Mutating a nanobody against a DUF2478 domain-containing protein

A methionine on a helix, with small alanines nearby and charged residues farther out, marked the binding site on the DUF2478 domain-containing protein of Aliiroseovarius crassostreae.

Target sequence: MKLAYVIAPGRGKTNELLAGVADALGERGLRLAGTVQLDTERAEEFHCDMDVLVLPDGPKIRISQYLGANARGCKLNPEALEMAVAATETQITKGADLLIVNKFGKQEAEGRGFRHAVGEALSRDIPAIIGVAGTTVDAFLDYVGDAEELPPEPDALLSWALEATGQTK

Starting nanobody: QVQLQESGGGLVQAGGSLRLSCAGSGRISDFALVAWFRQAPGKEREFVSSIDIKEGVTVYRDSVKGRFTIARDNAANAVYLQMNSLKPEDTAVYYCAAFRTTTPSIYWGQGTQVTVSS

Structure prediction before any mutation:
């Protein structure tokens, strides 16, 4: 089984790492499935926009919901997340060299979100890199059994991905 | 503005069948994915099935595999959900949802009630 995960502090570090791996592998022509989170810049107002790009080439899906100016932080839109999951499972069915899941978090720990897509990729022997929230690491490991923790560093993730996909050069 | 409309809901006996339809004010071929969700009273909205419009690839929630079939009909400009062997636990409001490749927005229908009596 070729399964790796990375735990990184919040503030987007894991998103940047996984997006970098996706870019590098896409330039090499690999078929990717899954999601990377995109940072959305706002010019004038505090707002939390969480968008994911469904690999390889879209669509882009807003997985956050804005709850008004007085709301604290960013709230996940579970229905939008499930649409991103559906698109990802479609790509796994079409065929993929690597699955990237930007976050295995509370939804996945509770049996929703990307949980099934990860299981499907593993059953097809598709290597995967999973961003895991620190609060859900135990639930993730209980689900997948055995996985390799990677340091949150670009070279470590890329080296692992190249080896797992047979791209060692 | 894209609007989705569901139809075909109703009351049916357990073991029966219903066919839901999802149609839009625009062309269904403009979407990347069309999906059905459902929401039972007091529960979160859950995924049921989806179809990739370009290639026709389908995905199903495990609990409906073998009983439900999603299909597109480009000539009718619609996506259908054929629901067979219905069970009381399939009782829910069913929603059609879709997205295009060029926007981060999900388009939702208003929902259609499906009630399966024992």

All structures and outcomes here were computed predictions, untested by experiment. Numbering is sequential along each chain and follows no antibody scheme.

Initially, binder A35, F37, A97, F99 and I106 surrounded that methionine, target M83. The binder's CDR1 loop touched target A86 and A87, CDR2 reached target E89 to K94, and CDR3 lay along the target strand from P59 to R62. Each round mutated the parent sequence, meaning the best design so far.

Round 1. The D52E and T101F variant was predicted to bind more tightly than the starting nanobody. In CDR2, E52 kept the contact with target T90 and the salt bridge to K94, though it stopped packing against that lysine. In CDR3, threonine had only grazed the target strand, whereas phenylalanine rested on its G58 and P59. Neither mutation could be credited alone, and both were carried forward.

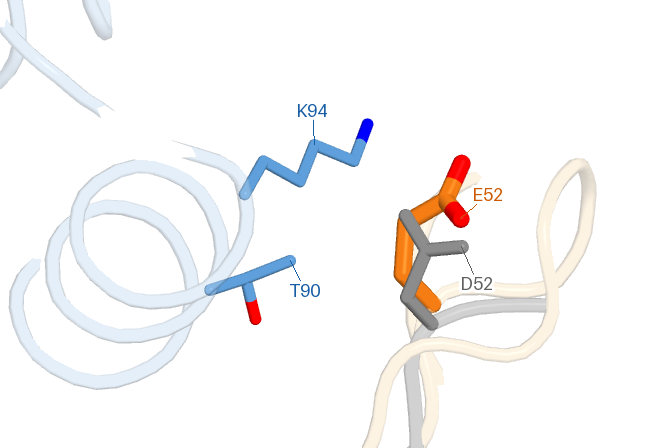
D52E beside target T90 and K94, with the old side chain gray, the new one orange and target residues blue. These views use one predicted model apiece and draw its polar contacts as dashes; the text counts only contacts that most of the models share.

Round 2. With A32Y, the modelled interaction gained strength over the parent sequence. This CDR1 alanine had scarcely reached target P59, but tyrosine packed against it. Aromatic rings sit well on proline, which probably outweighed the loss of binder E52's salt bridge to target K94. The mutation was kept.

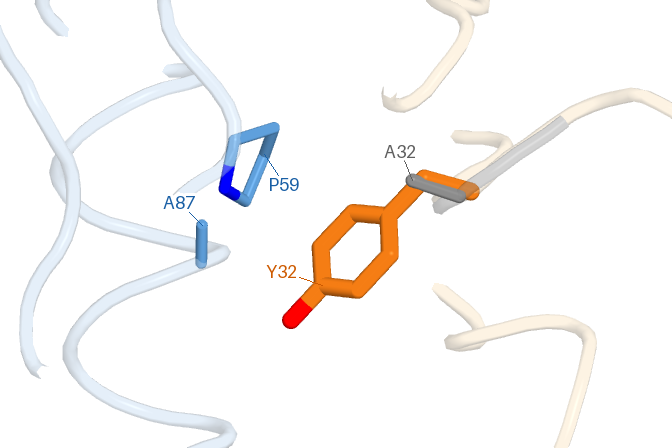
A32Y with target P59 and A87.

Round 3. I'd call F99L with I106F neutral for predicted binding. In CDR3, leucine preserved the contacts with target P59, I61 and M83, while F106 reached target E79 as well as A80 and M83. Both positions stayed hydrophobic, which apparently sufficed. Neither mutation was adopted.

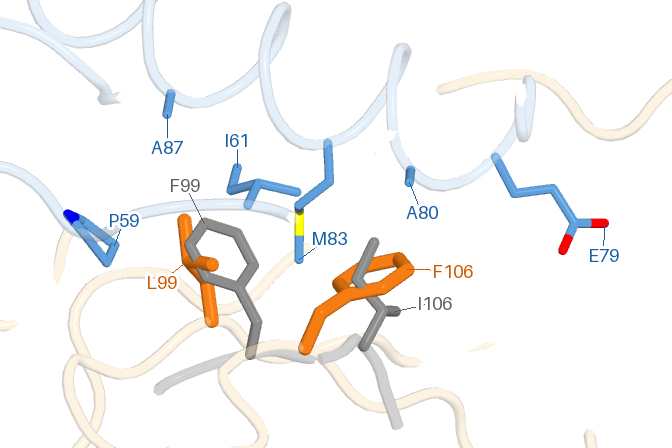
F99L and I106F with target P59, I61, E79, A80 and M83.

Round 4. After V57I, the nanobody was expected to bind as before. Both side chains lay against target T90, T93 and K94, so the extra carbon in CDR2 found no new partner. Valine stayed.

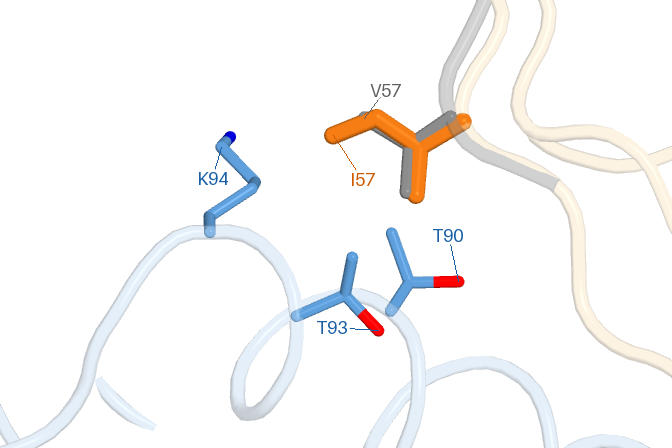
V57I with target T90, T93 and K94.

Round 5. Adding Y32F made no appreciable difference to computed binding. Phenylalanine still covered target P59, suggesting that the ring mattered more than tyrosine's hydroxyl. The parent sequence stood.

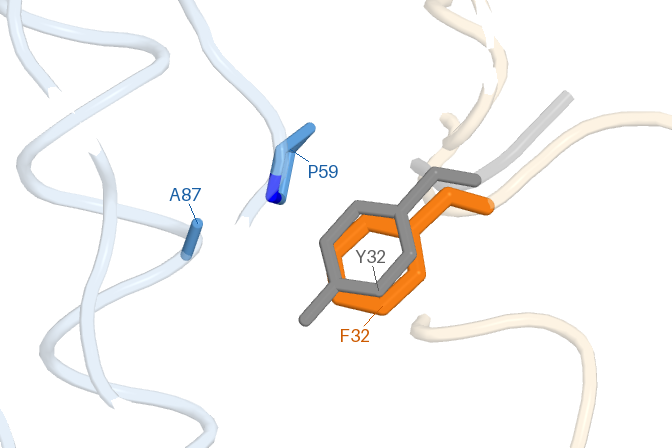
Y32F with target P59 and A87.

Round 6. F101T with I106R greatly weakened predicted binding and was discarded. Binder F101 had touched target G58 and P59, and binder I106 had touched target A80 and M83, but the variant could not be placed reliably. A charge facing that nonpolar helix patch was a plausible cause, although the ring was removed at the same time.

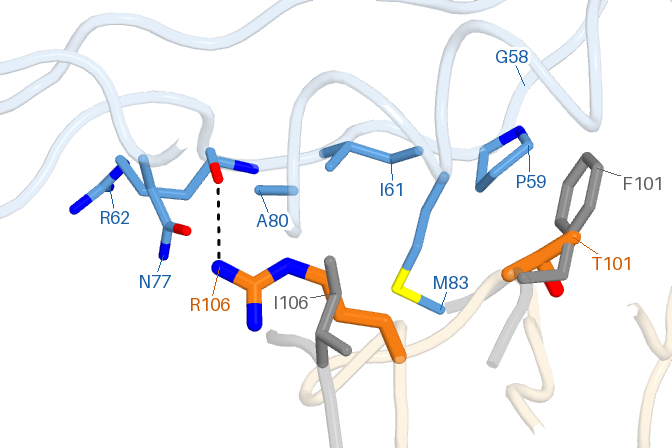
F101T and I106R with target G58, P59, A80 and M83.

Round 7. The V57T and I106V variant was predicted to bind about as tightly as the parent sequence. Threonine, shaped like valine, still met target T90, T93 and K94, and the shorter V106 still met target A80 and M83. Binder R45 and E52 gained salt bridges to target E79 and K94, respectively, without net benefit. Neither mutation was kept.

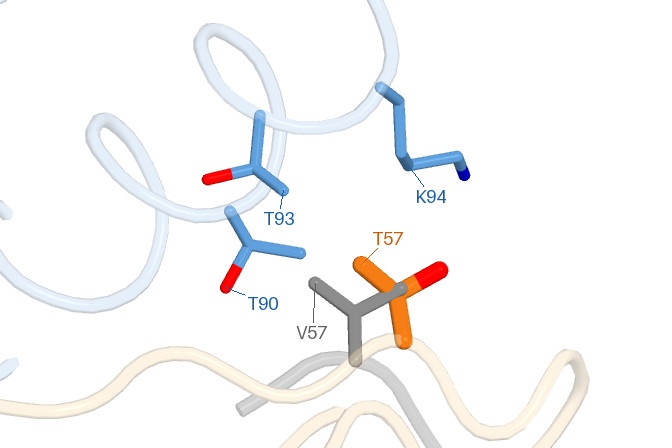
V57T with target T90, T93 and K94.

Round 8. With S50I and E55D, the modelled interaction lost much of its strength. In CDR2, isoleucine pressed on target A86, which serine had only brushed, while D55 retained the salt bridge to target K94. Binder L33 lost target A86 and A87, and binder F37 lost target M83. The bulkier isoleucine may have crowded them away, though it was never tried alone. The pair was dropped.

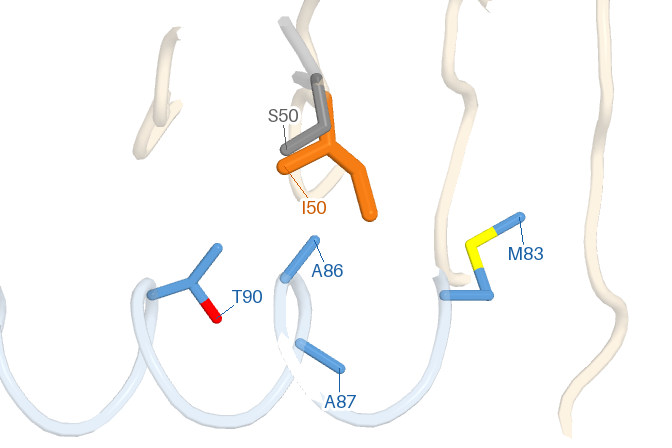
S50I with target M83, A86, A87 and T90.

Round 9. I'd rate R100Y neutral for predicted affinity. Arginine and tyrosine alike only skimmed target P59, so this CDR3 side chain probably contributed little. Arginine stayed.

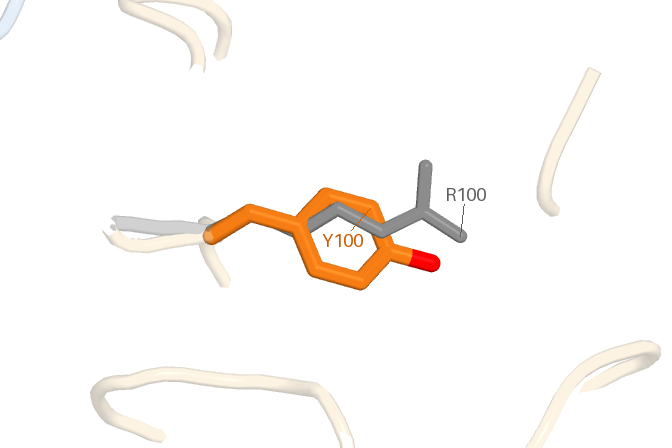
R100Y, with no target residue near enough to be drawn.

Round 10. After L33E and T103S, the nanobody was expected to bind far more loosely. In CDR1, leucine had covered target A86 and A87, whereas glutamate met M83, and binder R61 lost its contacts with target E89 and H116. CDR3 position 103 hardly reached target K60 either way, so a carboxylate on a nonpolar surface seemed the likelier cause. Both mutations were rejected.

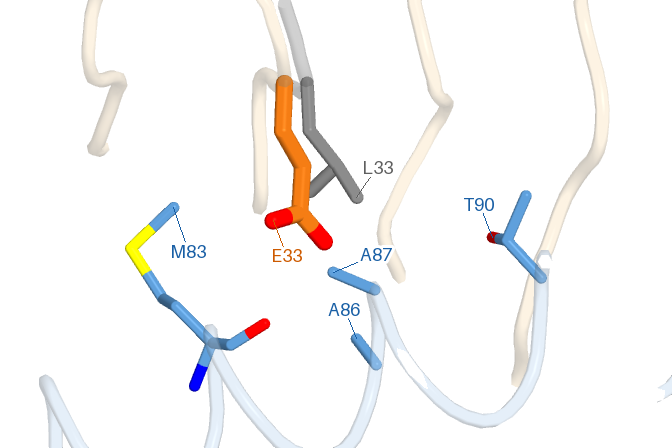
L33E with target M83, A86, A87 and T90.

Round 11. Adding L33I left computed binding about the same. Isoleucine held target A87 but gave up A86, and binder E52 regained its salt bridge to target K94. Another hydrophobic shape seemed acceptable here, but leucine remained.

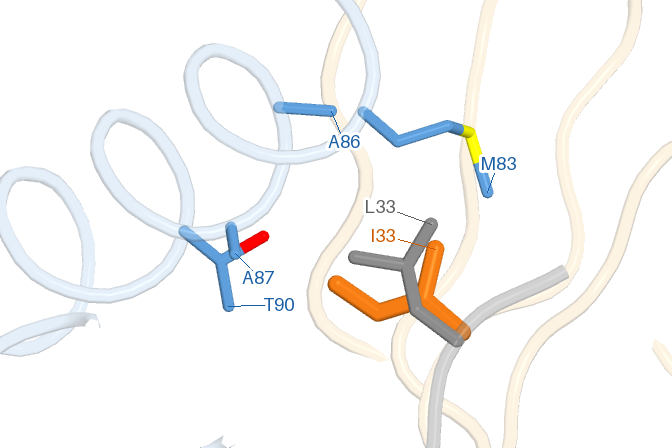
L33I with target M83, A86, A87 and T90.

Round 12. Y32F with F101Y left predicted binding much as it was. Binder F32 touched target A87 as well as P59, while Y101 left target G58 and only grazed P59. Close packing at position 101 therefore looked dispensable. The parent sequence was retained.

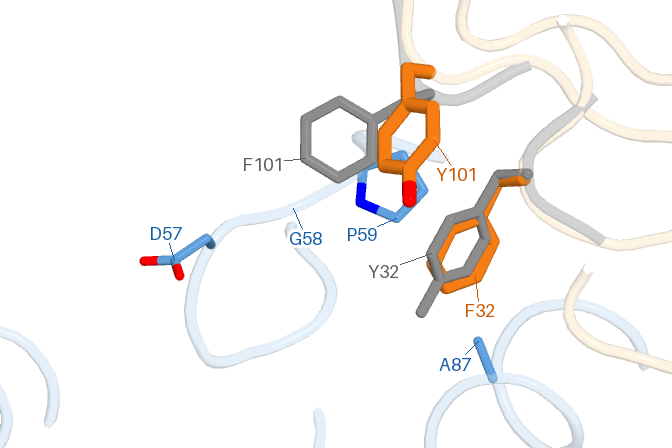
Y32F and F101Y with target D57, G58, P59 and A87.

Round 13. The L33R and S50T variant was predicted to bind far less tightly and was set aside. No dependable structure emerged to show what replaced leucine's contacts with target A86 and A87. Together with round 10, this suggested that position 33 tolerated neither charge, although branching at position 50 could also have hurt.

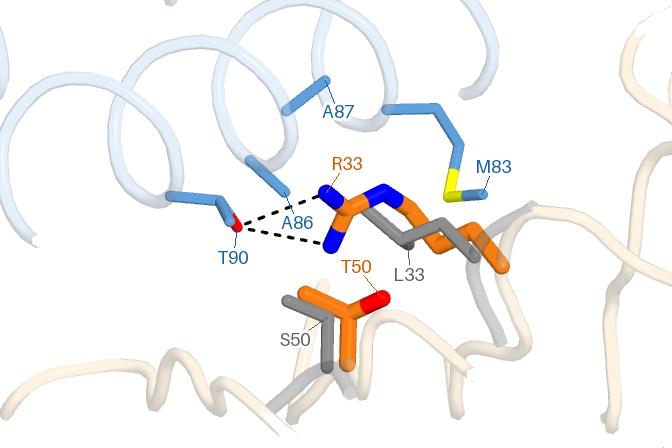
L33R and S50T with target M83, A86, A87 and T90.

Round 14. I'd call V59K a heavy loser for predicted binding. The CDR2 lysine kept valine's contact with target E89 and added a salt bridge, but binder R61 lost both its own bridge to that glutamate and its contact with target H116. The neighboring positive charges may have competed for one partner. Valine stayed.

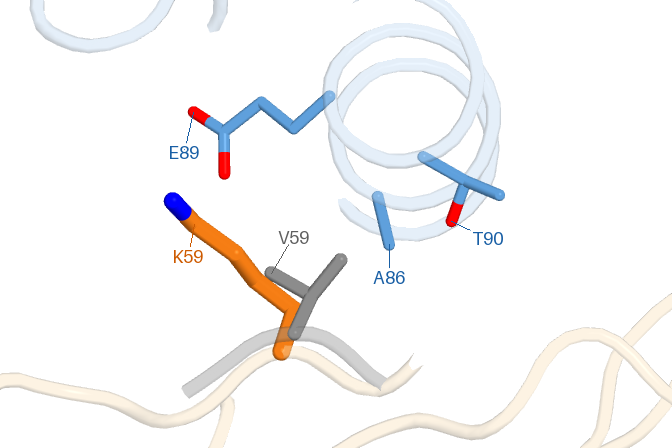
V59K with target A86, E89 and T90.

Round 15. After V57I and F101S, the nanobody was expected to bind much as before. Isoleucine again matched valine's contacts, while serine left target G58 and scarcely reached P59. Since V57I alone was neutral, the ring at 101 appeared unnecessary in this background, pointing to I106R as the likelier problem in round 6. Neither mutation was adopted.

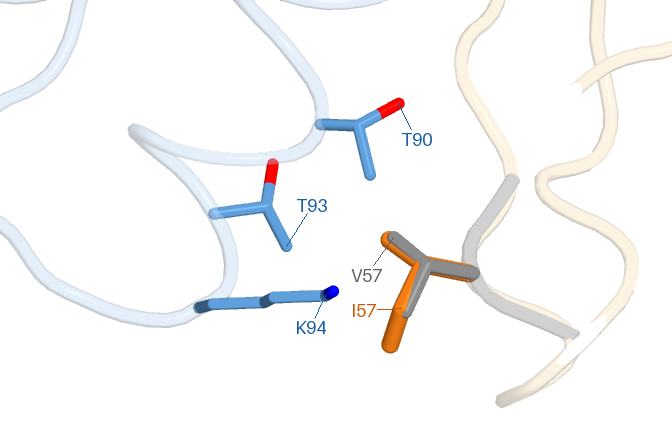
V57I with target T90, T93 and K94.

Round 16. L33M with F99I strengthened predicted binding, and both were kept. Methionine retained target A86 and A87 and added M83, while I99 preserved the contacts with target P59, I61 and M83. Binder Y32 and E55 gained packing on target A87 and K94, respectively, although binder R61 lost target E89 and H116, and binder A97 lost target M83. A flexible, uncharged methionine may have fitted the helix better, but neither mutation was isolated.

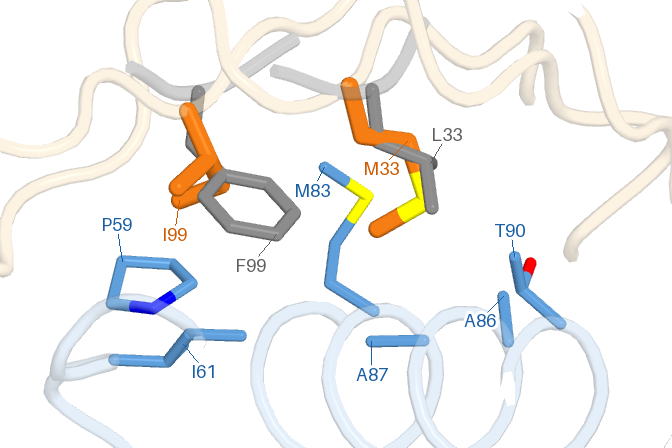
L33M and F99I with target P59, I61, M83, A86 and A87.

The best design carried A32Y, L33M, D52E, F99I and T101F, and was predicted to bind far better than the starting nanobody.

Final sequence: QVQLQESGGGLVQAGGSLRLSCAGSGRISDFYMVAWFRQAPGKEREFVSSIEIKEGVTVYRDSVKGRFTIARDNAANAVYLQMNSLKPEDTAVYYCAAIRFTTPSIYWGQGTQVTVSS

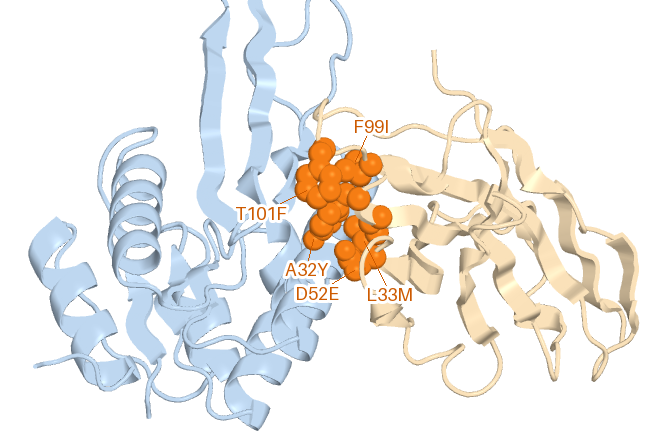
The final complex, with the target pale blue, the binder pale orange and side chains that differ from the start as orange spheres.

Overall, the predictions favored a hydrophobic cover over target M83, the nearby alanines and I61, supplied by binder positions 33, 99 and 106 with A35, F37 and F47. They also favored an aromatic ring at binder position 32 against target P59. At the edges, the best design kept acidic residues at 52 and 55 facing target K94, and a backbone hydrogen bond from binder P104 to target R62. Binder positions 57, 100 and 101 accepted varied side chains. The changes to avoid were lysine at 59 and, judging from paired mutations, charge at 33 or 106 and a larger, branched residue at 50.